Side-chain swaps in an antibody against a bacterial cofactor biosynthesis domain

The target is a bacterial dinitrogenase iron-molybdenum cofactor biosynthesis domain-containing protein: MKIDSTTFGAITIDGTTYQYDVVVRLSGEVVKRKKKLSKNLYGTSHVLSKDEAKFLFEKGCDQVVIGSGQMGNVHLSPQAEAYVKRKGCEVLLRPTPEAIRMFNRSHARRIGLFHVTC

The starting binder is an antibody Fv: VH: EVQLVQSGAEVKKPGESLKISCKGSGYTGTDILYGWVRQMPGKGLEWMGDIDLFDSDTTYSEKFKVQVTISADKSISTAYLQWSSLKASDTAMYYCARANEDAFLTDEPPEVYWGQGTLVTVSS VL: DIVMTQTPLSLSVTPGQPASISCRSSQSLVSTLGYNLVHWYLQKPGQSPQLLIYKASDRFSGVPDRFSGSGSGTDFTLKISRVEAEDVGVYYCSQTHKAPITFGQGTKVEIK

Backbone model:
């Protein structure tokens, strides 16, 4: 599983280009980010809610790699970070281009959330 | 104002079951975690696991995952630690602790409280 | 699991003298919000642990100002500027950066 590239508004993974924010599962499956779980609580998808952290988490995860966008606009609420840490995951948050490099180089059982639409 | 009161000391034999409790009072709000910490005689502190009081979402240390069951009854603000078959090596002091879920992750002072401990002695 | 290593494991102090306890973690304890997720507890003889210092340097309510904490990343220190008789007990550092929550081995502080 390799994240090939990102541009404003898009990310390419295993040769497939997505024009929306994505979650990469432990299996390598790519699914659409559920922005509504954060928007319903905070009025923005730039603050990750606890409910979105629950959607993101999978049992057996060692790392959650979060691409915060090219401008670095996304962050975790205290409740979301607390949840992930309580489940035994390290949280790695960087601008999306750097987060992609971290994800690709990691040997851990990791999931990714990549903000690309800003 | 917030108090955590644990059930009394227990003297048990190997193979017996046991359920100890930790009752909280004086709290309001949501997103409260109850945790259990073991201290073997003359030893340090070991986190065993915790539970969200309101949805029973439970997290265990791998060491204790199959050894004990953590549960809660939100109607009486009580967390439990339970063994189905005690061993002599379970002899220890058991503390409960309570904290808001996001303790230490905000600029707010943490709300951390400890119970008085429950001594469990398991001997033949 | 994050390993927390305390030094020294035992400390005998003349009343009124300073004491210093070190805690080193096997990995960085800095949250995404920049907090150092290391905390110090004192367990007095026969009592439950009590929180002294949280997030490396913040003094918990009611804790005397002779207690101070410092450090960042992986290296942390608790200092007692003048040890008093009531300060005897076992001091633990603890991390909440990643479950399982882990504690140092403890530092027993005694009066000479």
């Amino acid at each position: 599983m390799k994240i090939d590239s990102t541009t404003f508004g898009a990310i390419t993974i295993d040769g497939t280009t997505y024009q929306y924010d994505v979650v990469v599962r432990l299996s390598g499956e790519v699914v659409k980010r559920k922005k509504k779980l954060s928007k319903n609580l905070y009025g923005t998808s730039h603050v990750l809610s606890k409910d979105e952290a629950k959607f993101l988490f999978e049992k057996g995860c060692d790392q959650v790699v979060i691409g915060s966008g090219q401008m670095g606009n996304v962050h975790l609420s205290p409740q979301a970070e607390a949840y992930v840490k309580r489940k035994g995951c390290e949280v790695l948050l960087r601008p999306t281009p750097e987060a992609i490099r971290m994800f690709n180089r990691s040997h851990a059982r990791r999931i990714g959330l990549f903000h690309v639409t800003c | 104002e917030v108090q955590l009161v644990q059930s009394g000391a227990e003297v048990k034999k190997p193979g017996e079951s046991l359920k100890i409790s930790c009752k909280g009072s004086g709290y309001t709000g949501t997103d409260i975690l109850y945790g259990w910490v073991r201290q073997m005689p003359g030893k340090g502190l070991e986190w065993m696991g915790d539970i969200d009081l309101f949805d029973s979402d439970t997290t265990y240390s791998e060491k204790f995952k199959v050894q004990v069951t953590i549960s809660a009854d939100k109607s009486i603000s009580t967390a439990y630690l339970q063994w189905s078959s005690l061993k002599a090596s379970d002899t220890a002091m058991y503390y409960c602790a309570r904290a808001n879920e996001d303790a230490f992750l905000t600029d707010e002072p943490p709300e951390v409280y400890w119970g008085q401990g429950t001594l469990v002695t398991v001997s033949s | 699991d994050i390993v927390m290593t305390q030094t020294p494991l035992s400390l005998s102090v003349t009343p009124g003298q300073p004491a210093s306890i070190s805690c080193r973690s096997s990995q960085s304890l800095v949250s995404t919000l920049g907090y150092n997720l290391v905390h110090w507890y004192l367990q007095k003889p026969g009592q439950s642990p009590q929180l002294l210092i949280y997030k490396a340097s913040d003094r918990f309510s009611g804790v005397p100002d002779r207690f101070s904490g410092s450090g960042s990343g992986t290296d942390f220190t608790l200092k007692i500027s003048r040890v008093e008789a009531e300060d005897v007990g076992v001091y633990y550092c603890s991390q909440t950066h990643k479950a399982p929550i882990t504690f140092g081995q403890g530092t027993k502080v005694e009066i000479k």

The site is largely helical and rich in positive charge, with K50, K54, K85, R86 and K87. Alongside these lie the acidic E81 and the nonpolar P78, A82, V91 and L93. Binder residues always carry VH or VL here, and unprefixed residues belong to the target. Numbering runs sequentially along each chain.

Every structure and binding effect described here is computed, not measured. Each candidate is built on the baseline, the best design so far, and compared with it.

For VL H97Q, in CDR-L3, predicted affinity improves. Glutamine keeps the hydrogen bonds that histidine makes with K85, including the one involving the backbone. Its flexible amide may offer better geometry, but the contacts alone don't explain the gain. The swap joins the baseline.

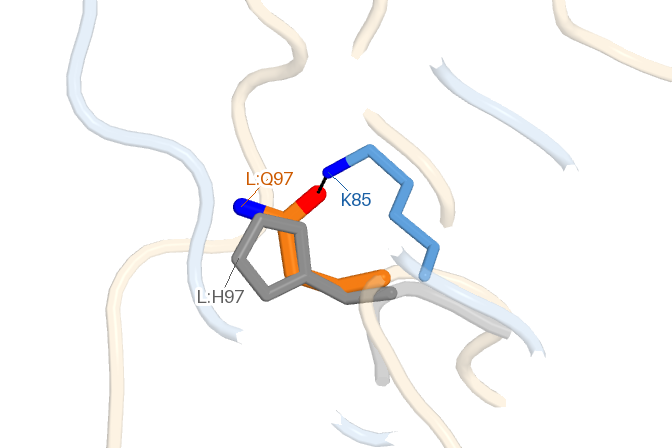
VL H97Q beside K85, with the old side chain in gray, the new one in orange and the target in blue. Here and below, any dashes link polar atoms that lie close in one sampled model; the discussion ignores those that don't recur across predictions.

Set against the baseline, VH D57E in CDR-H2 shows inferior predicted binding. Glutamate preserves the salt bridges to R86 and K87, but nearby VH D52 loses its bridge to K50, and VH D55 its bridge to K54. The extra carbon may unsettle the loop, so aspartate stays.

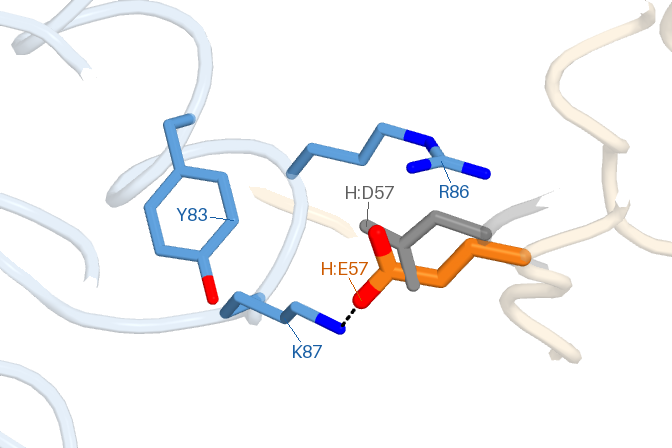
VH D57E with Y83, R86 and K87.

The binder bearing VH E108K + VL I101F is predicted to outperform the baseline. VH 108, in CDR-H3, has no lasting target contact with either side chain. In CDR-L3, phenylalanine reaches R86 where isoleucine does not, while VH D50 gains packing against R86 and VL K98 against E90. An aromatic ring is a plausible partner for arginine, but neither swap is tested alone. Both carry forward.

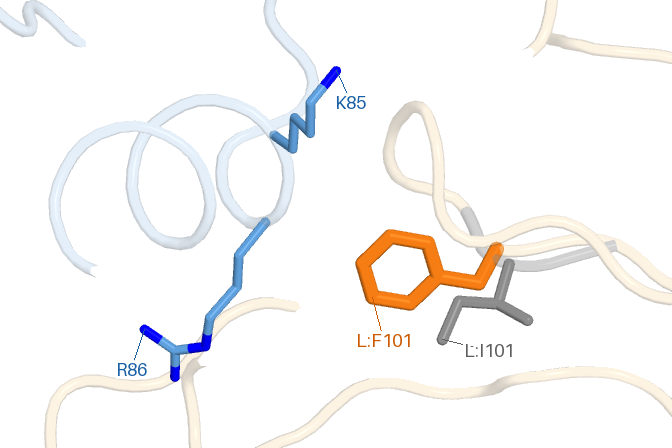
VL I101F with K85 and R86.

For VH D55W + VH D57Y, computed affinity declines sharply. These CDR-H2 aspartates pair with K54, R86 and K87, whereas the tryptophan finds no stable partner and the tyrosine only grazes R86. Aromatic bulk seems a poor substitute for negative charge here, and the pair is dropped.

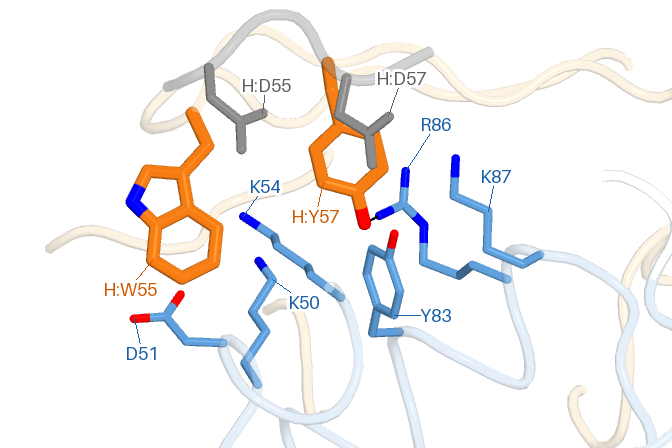
VH D55W + VH D57Y among target residues including K54, R86 and K87.

Compared with the baseline, VL T32K in CDR-L1 is modelled as far inferior. Threonine hydrogen-bonds to E81 and nestles against E81, V91 and L93. Lysine keeps the backbone bond to E81 and adds a bond to the V91 backbone, but gives up the other E81 bond and the L93 contact. It also brings positive charge near R94, which probably adds to the cost. Threonine stays.

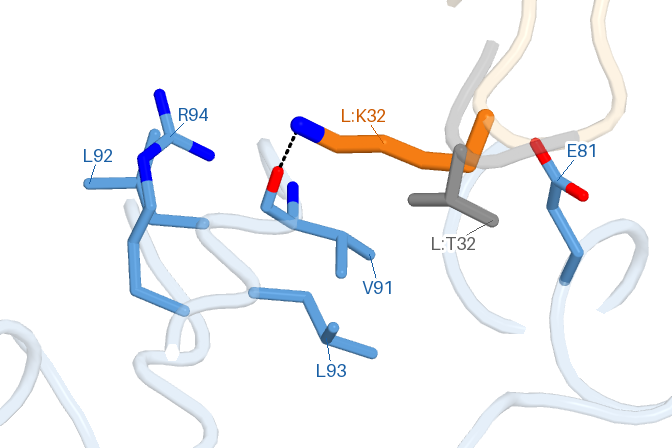
VL T32K with E81, V91, L93 and R94.

The candidate carrying VL A99G in CDR-L3 is expected to underperform the baseline. The main-chain hydrogen bond with K85 survives, but alanine's contact with R86 goes. Losing the methyl group and loosening the loop may outweigh a salt bridge gained between VH D31 and K50. Alanine is kept.

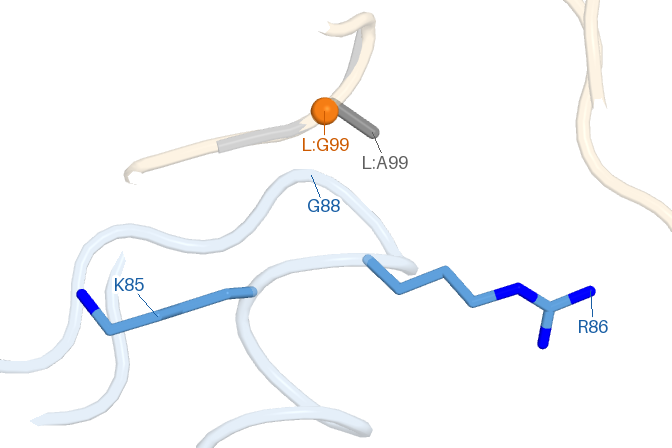
VL A99G with K85, R86 and G88.

With VH D52N in CDR-H2, predicted affinity rises. Aspartate forms a salt bridge with K50, while the neutral asparagine only brushes K50 and R86. Meanwhile VH D31 regains the bridge to K50 seen in the starting design. Since VH E101 also serves that lysine, an acid at VH 52 may be surplus. This candidate becomes the baseline.

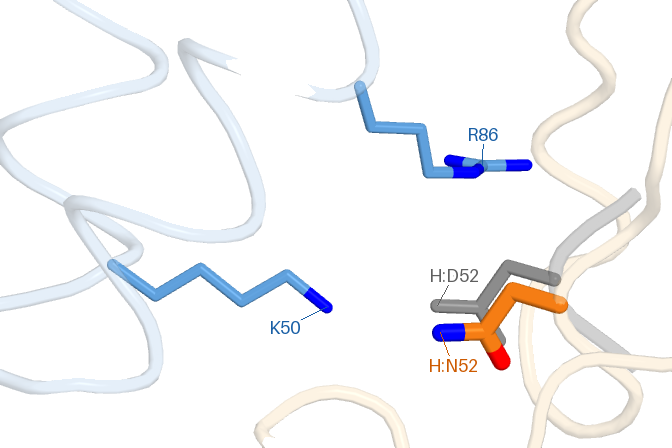
VH D52N with K50 and R86.

Against this new baseline, VH E101R in CDR-H3 has inferior computed binding. Glutamate lies along K50 and pairs with its charge. Arginine still touches K50 and reaches A82, but places a positive charge close to K50 and R86. Trading attraction for repulsion is the likely problem, and the swap is discarded.

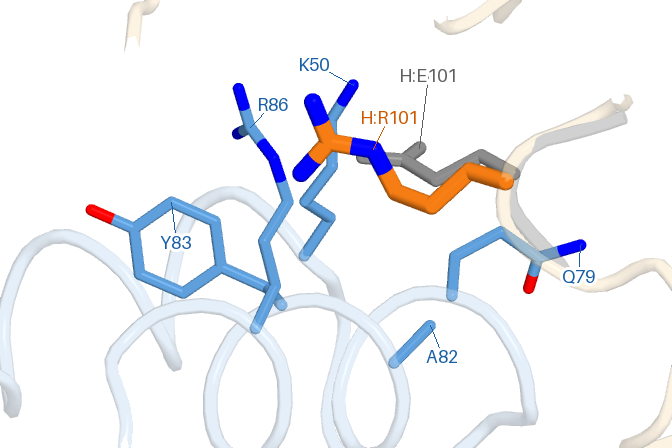
VH E101R with K50, A82 and R86.

The binder with VL S31R in CDR-L1 falls short of the baseline in the prediction. Serine sits at the fringe of E81 and K85, and arginine merely skims K85, forming no salt bridge with E81. Next door, VL T32 loses its backbone bond and packing with E81, suggesting that the larger residue displaces it. Serine remains.

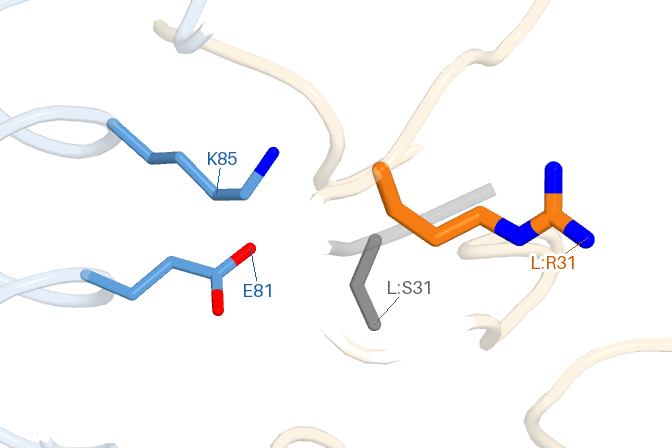
VL S31R with E81 and K85.

For VH L105M in CDR-H3, modelled affinity holds steady. Leucine covers P78, E81 and A82. Methionine keeps P78 and E81, while elsewhere VL Q97 loses its backbone bond to K85. This patch appears to accept either nonpolar side chain, and the baseline keeps leucine.

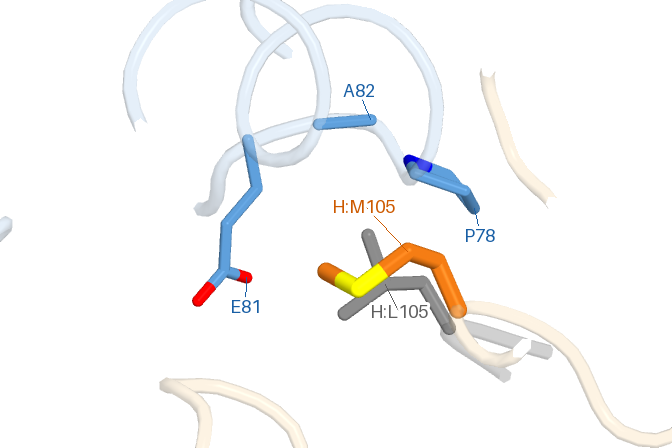
VH L105M with P78, E81 and A82.

Next to the baseline, VL T32Y + VL A99Q is far inferior in predicted binding. Tyrosine extends to L76 and bonds to its backbone, but forfeits threonine's hydrogen bonds to E81. Glutamine bonds to the R86 backbone in place of alanine's main-chain link to K85. VH packing against K50, P78 and R86 also thins. The larger residues may shift the whole interface, though their effects can't be separated. Neither is kept.

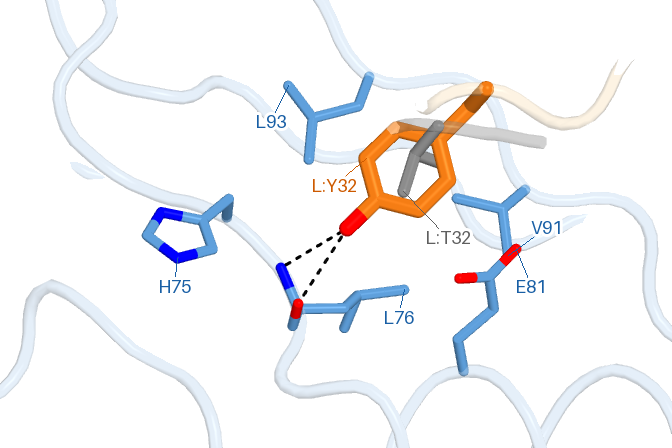
VL T32Y with L76, E81, V91 and L93.

The binder bearing VH D50W + VL S31N is predicted to underperform the baseline by a wide margin. In CDR-H2, tryptophan gives up aspartate's salt bridge and close fit with R86. The asparagine gains a hydrogen bond and packing with E81, but VL T32 loses its own backbone bond and packing there, as it does with VL S31R. Either swap could be costly, and both are dropped.

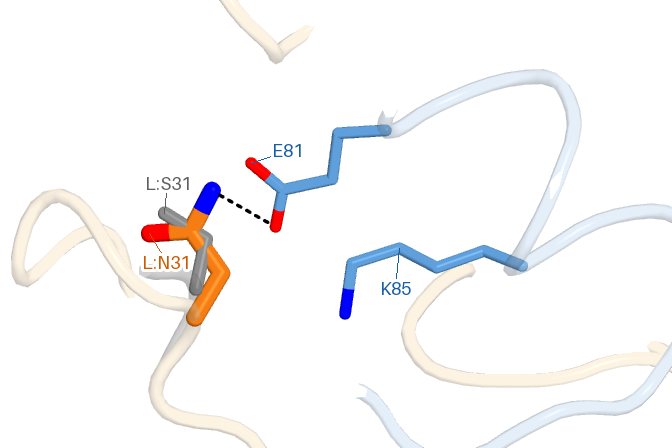
VL S31N with E81 and K85.

For VH T106H in CDR-H3, computed affinity is about unchanged. Both side chains rest against P78. Nearby, VH E101 trades packing with K50 for a salt bridge to R86, and VH D102 settles against Q79. There seems to be room for a ring but no benefit from it, so threonine stays.

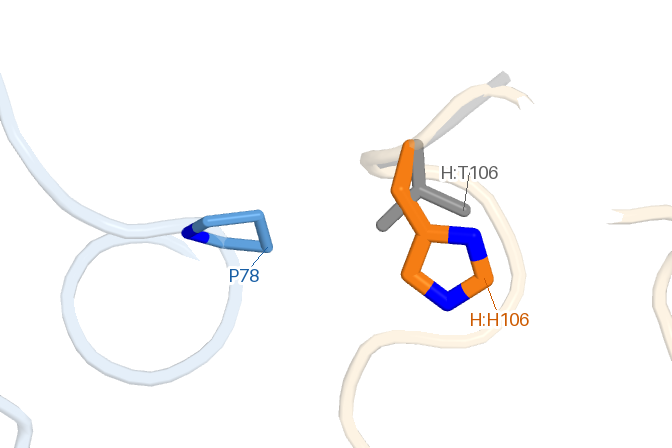
VH T106H with P78.

Weighed against the baseline, VH D55R + VH D57S gives inferior modelled binding. Arginine loses the bridge to K54 and sits near the like-charged K50, while serine loses the bridges to R86 and K87. Together with the aromatic pair, this suggests that negative charge matters along this stretch of CDR-H2. The aspartates remain.

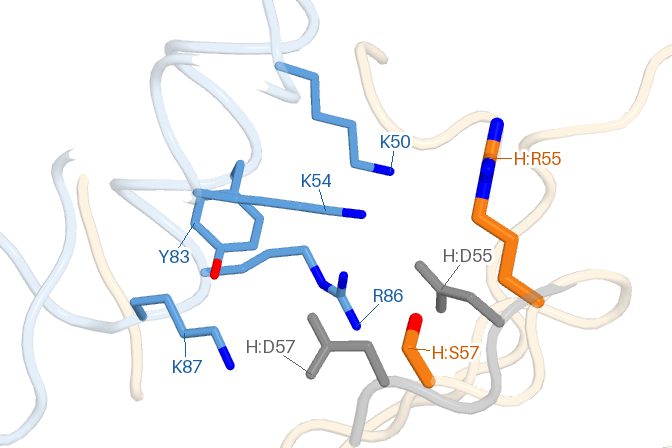
VH D55R + VH D57S with K50, K54, R86 and K87.

The candidate with VL T96E + VL K98D, both in CDR-L3, is expected to trail the baseline badly. Like threonine, the glutamate hardly reaches K85. Lysine lies against G88 and C89, whereas aspartate makes only glancing contact with K85, C89 and E90. Neither acid gains a salt bridge, so lost packing or unpaired charge near E90 may be responsible. The pair is set aside.

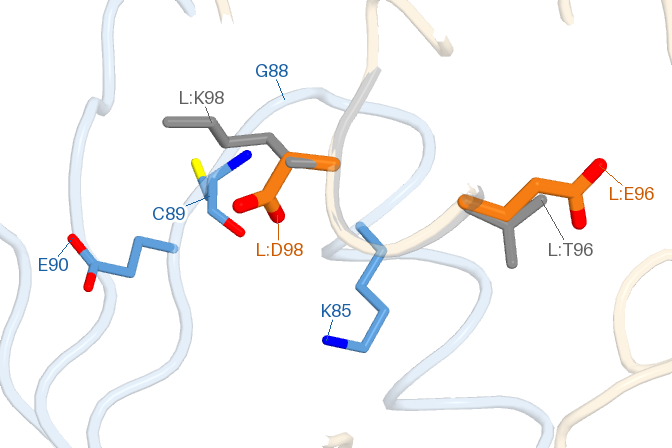
VL T96E + VL K98D with K85, G88, C89 and E90.

For VH I51L in CDR-H2, predicted affinity stays level. Both isomers are only marginally in contact with R86. VL F101 loses its packing there at no clear cost, a further reason not to credit that contact for the earlier gain. The baseline is unchanged.

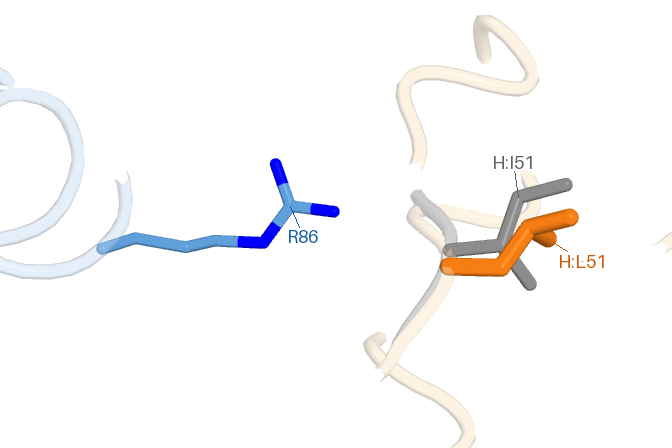
VH I51L with R86.

The best design overall carries VH D52N + VH E108K + VL H97Q + VL I101F. It is predicted to bind far better than the start, and its interface is modelled with confidence.

Its sequence is: VH: EVQLVQSGAEVKKPGESLKISCKGSGYTGTDILYGWVRQMPGKGLEWMGDINLFDSDTTYSEKFKVQVTISADKSISTAYLQWSSLKASDTAMYYCARANEDAFLTDKPPEVYWGQGTLVTVSS VL: DIVMTQTPLSLSVTPGQPASISCRSSQSLVSTLGYNLVHWYLQKPGQSPQLLIYKASDRFSGVPDRFSGSGSGTDFTLKISRVEAEDVGVYYCSQTQKAPFTFGQGTKVEIK

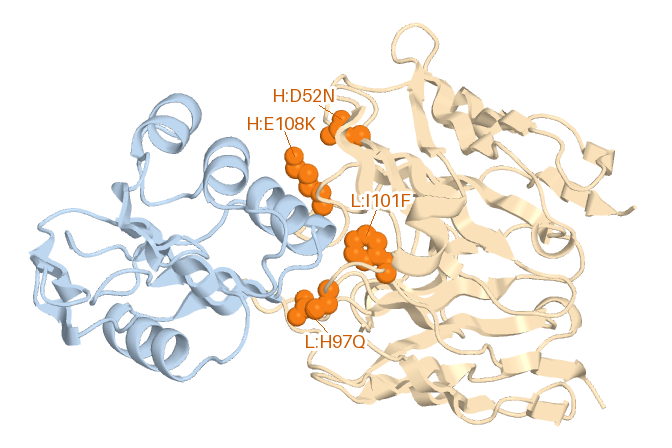
The whole final complex, with the target in pale blue, the binder in pale orange and side chains that differ from the start as orange spheres.

The predictions favor well-placed acids facing this target's basic residues: VH D50 and VH D57 at R86, VH D57 also at K87, VH D55 at K54, and VH D31 and VH E101 at K50. Length and position count as well as charge, since aspartate beats glutamate at VH 57 and neutral asparagine beats aspartate at VH 52.

On the light chain, they favor small residues where the fit appears close: VL S31, VL T32 with its hydrogen bonds to E81, and VL A99 with its methyl against R86. Glutamine suits VL 97 opposite K85, and VL F101 is favored in combination with VH K108. Around P78 there is more freedom, with leucine or methionine at VH 105 and threonine or histidine at VH 106.

The changes to avoid, by these predictions, are placing positive charge near K50, R86 or R94, replacing the CDR-H2 acids with aromatics, enlarging VL 31 or VL 32, and making VL 96 and VL 98 acidic together. Even on this basic surface, an acid seems to need a partner within reach.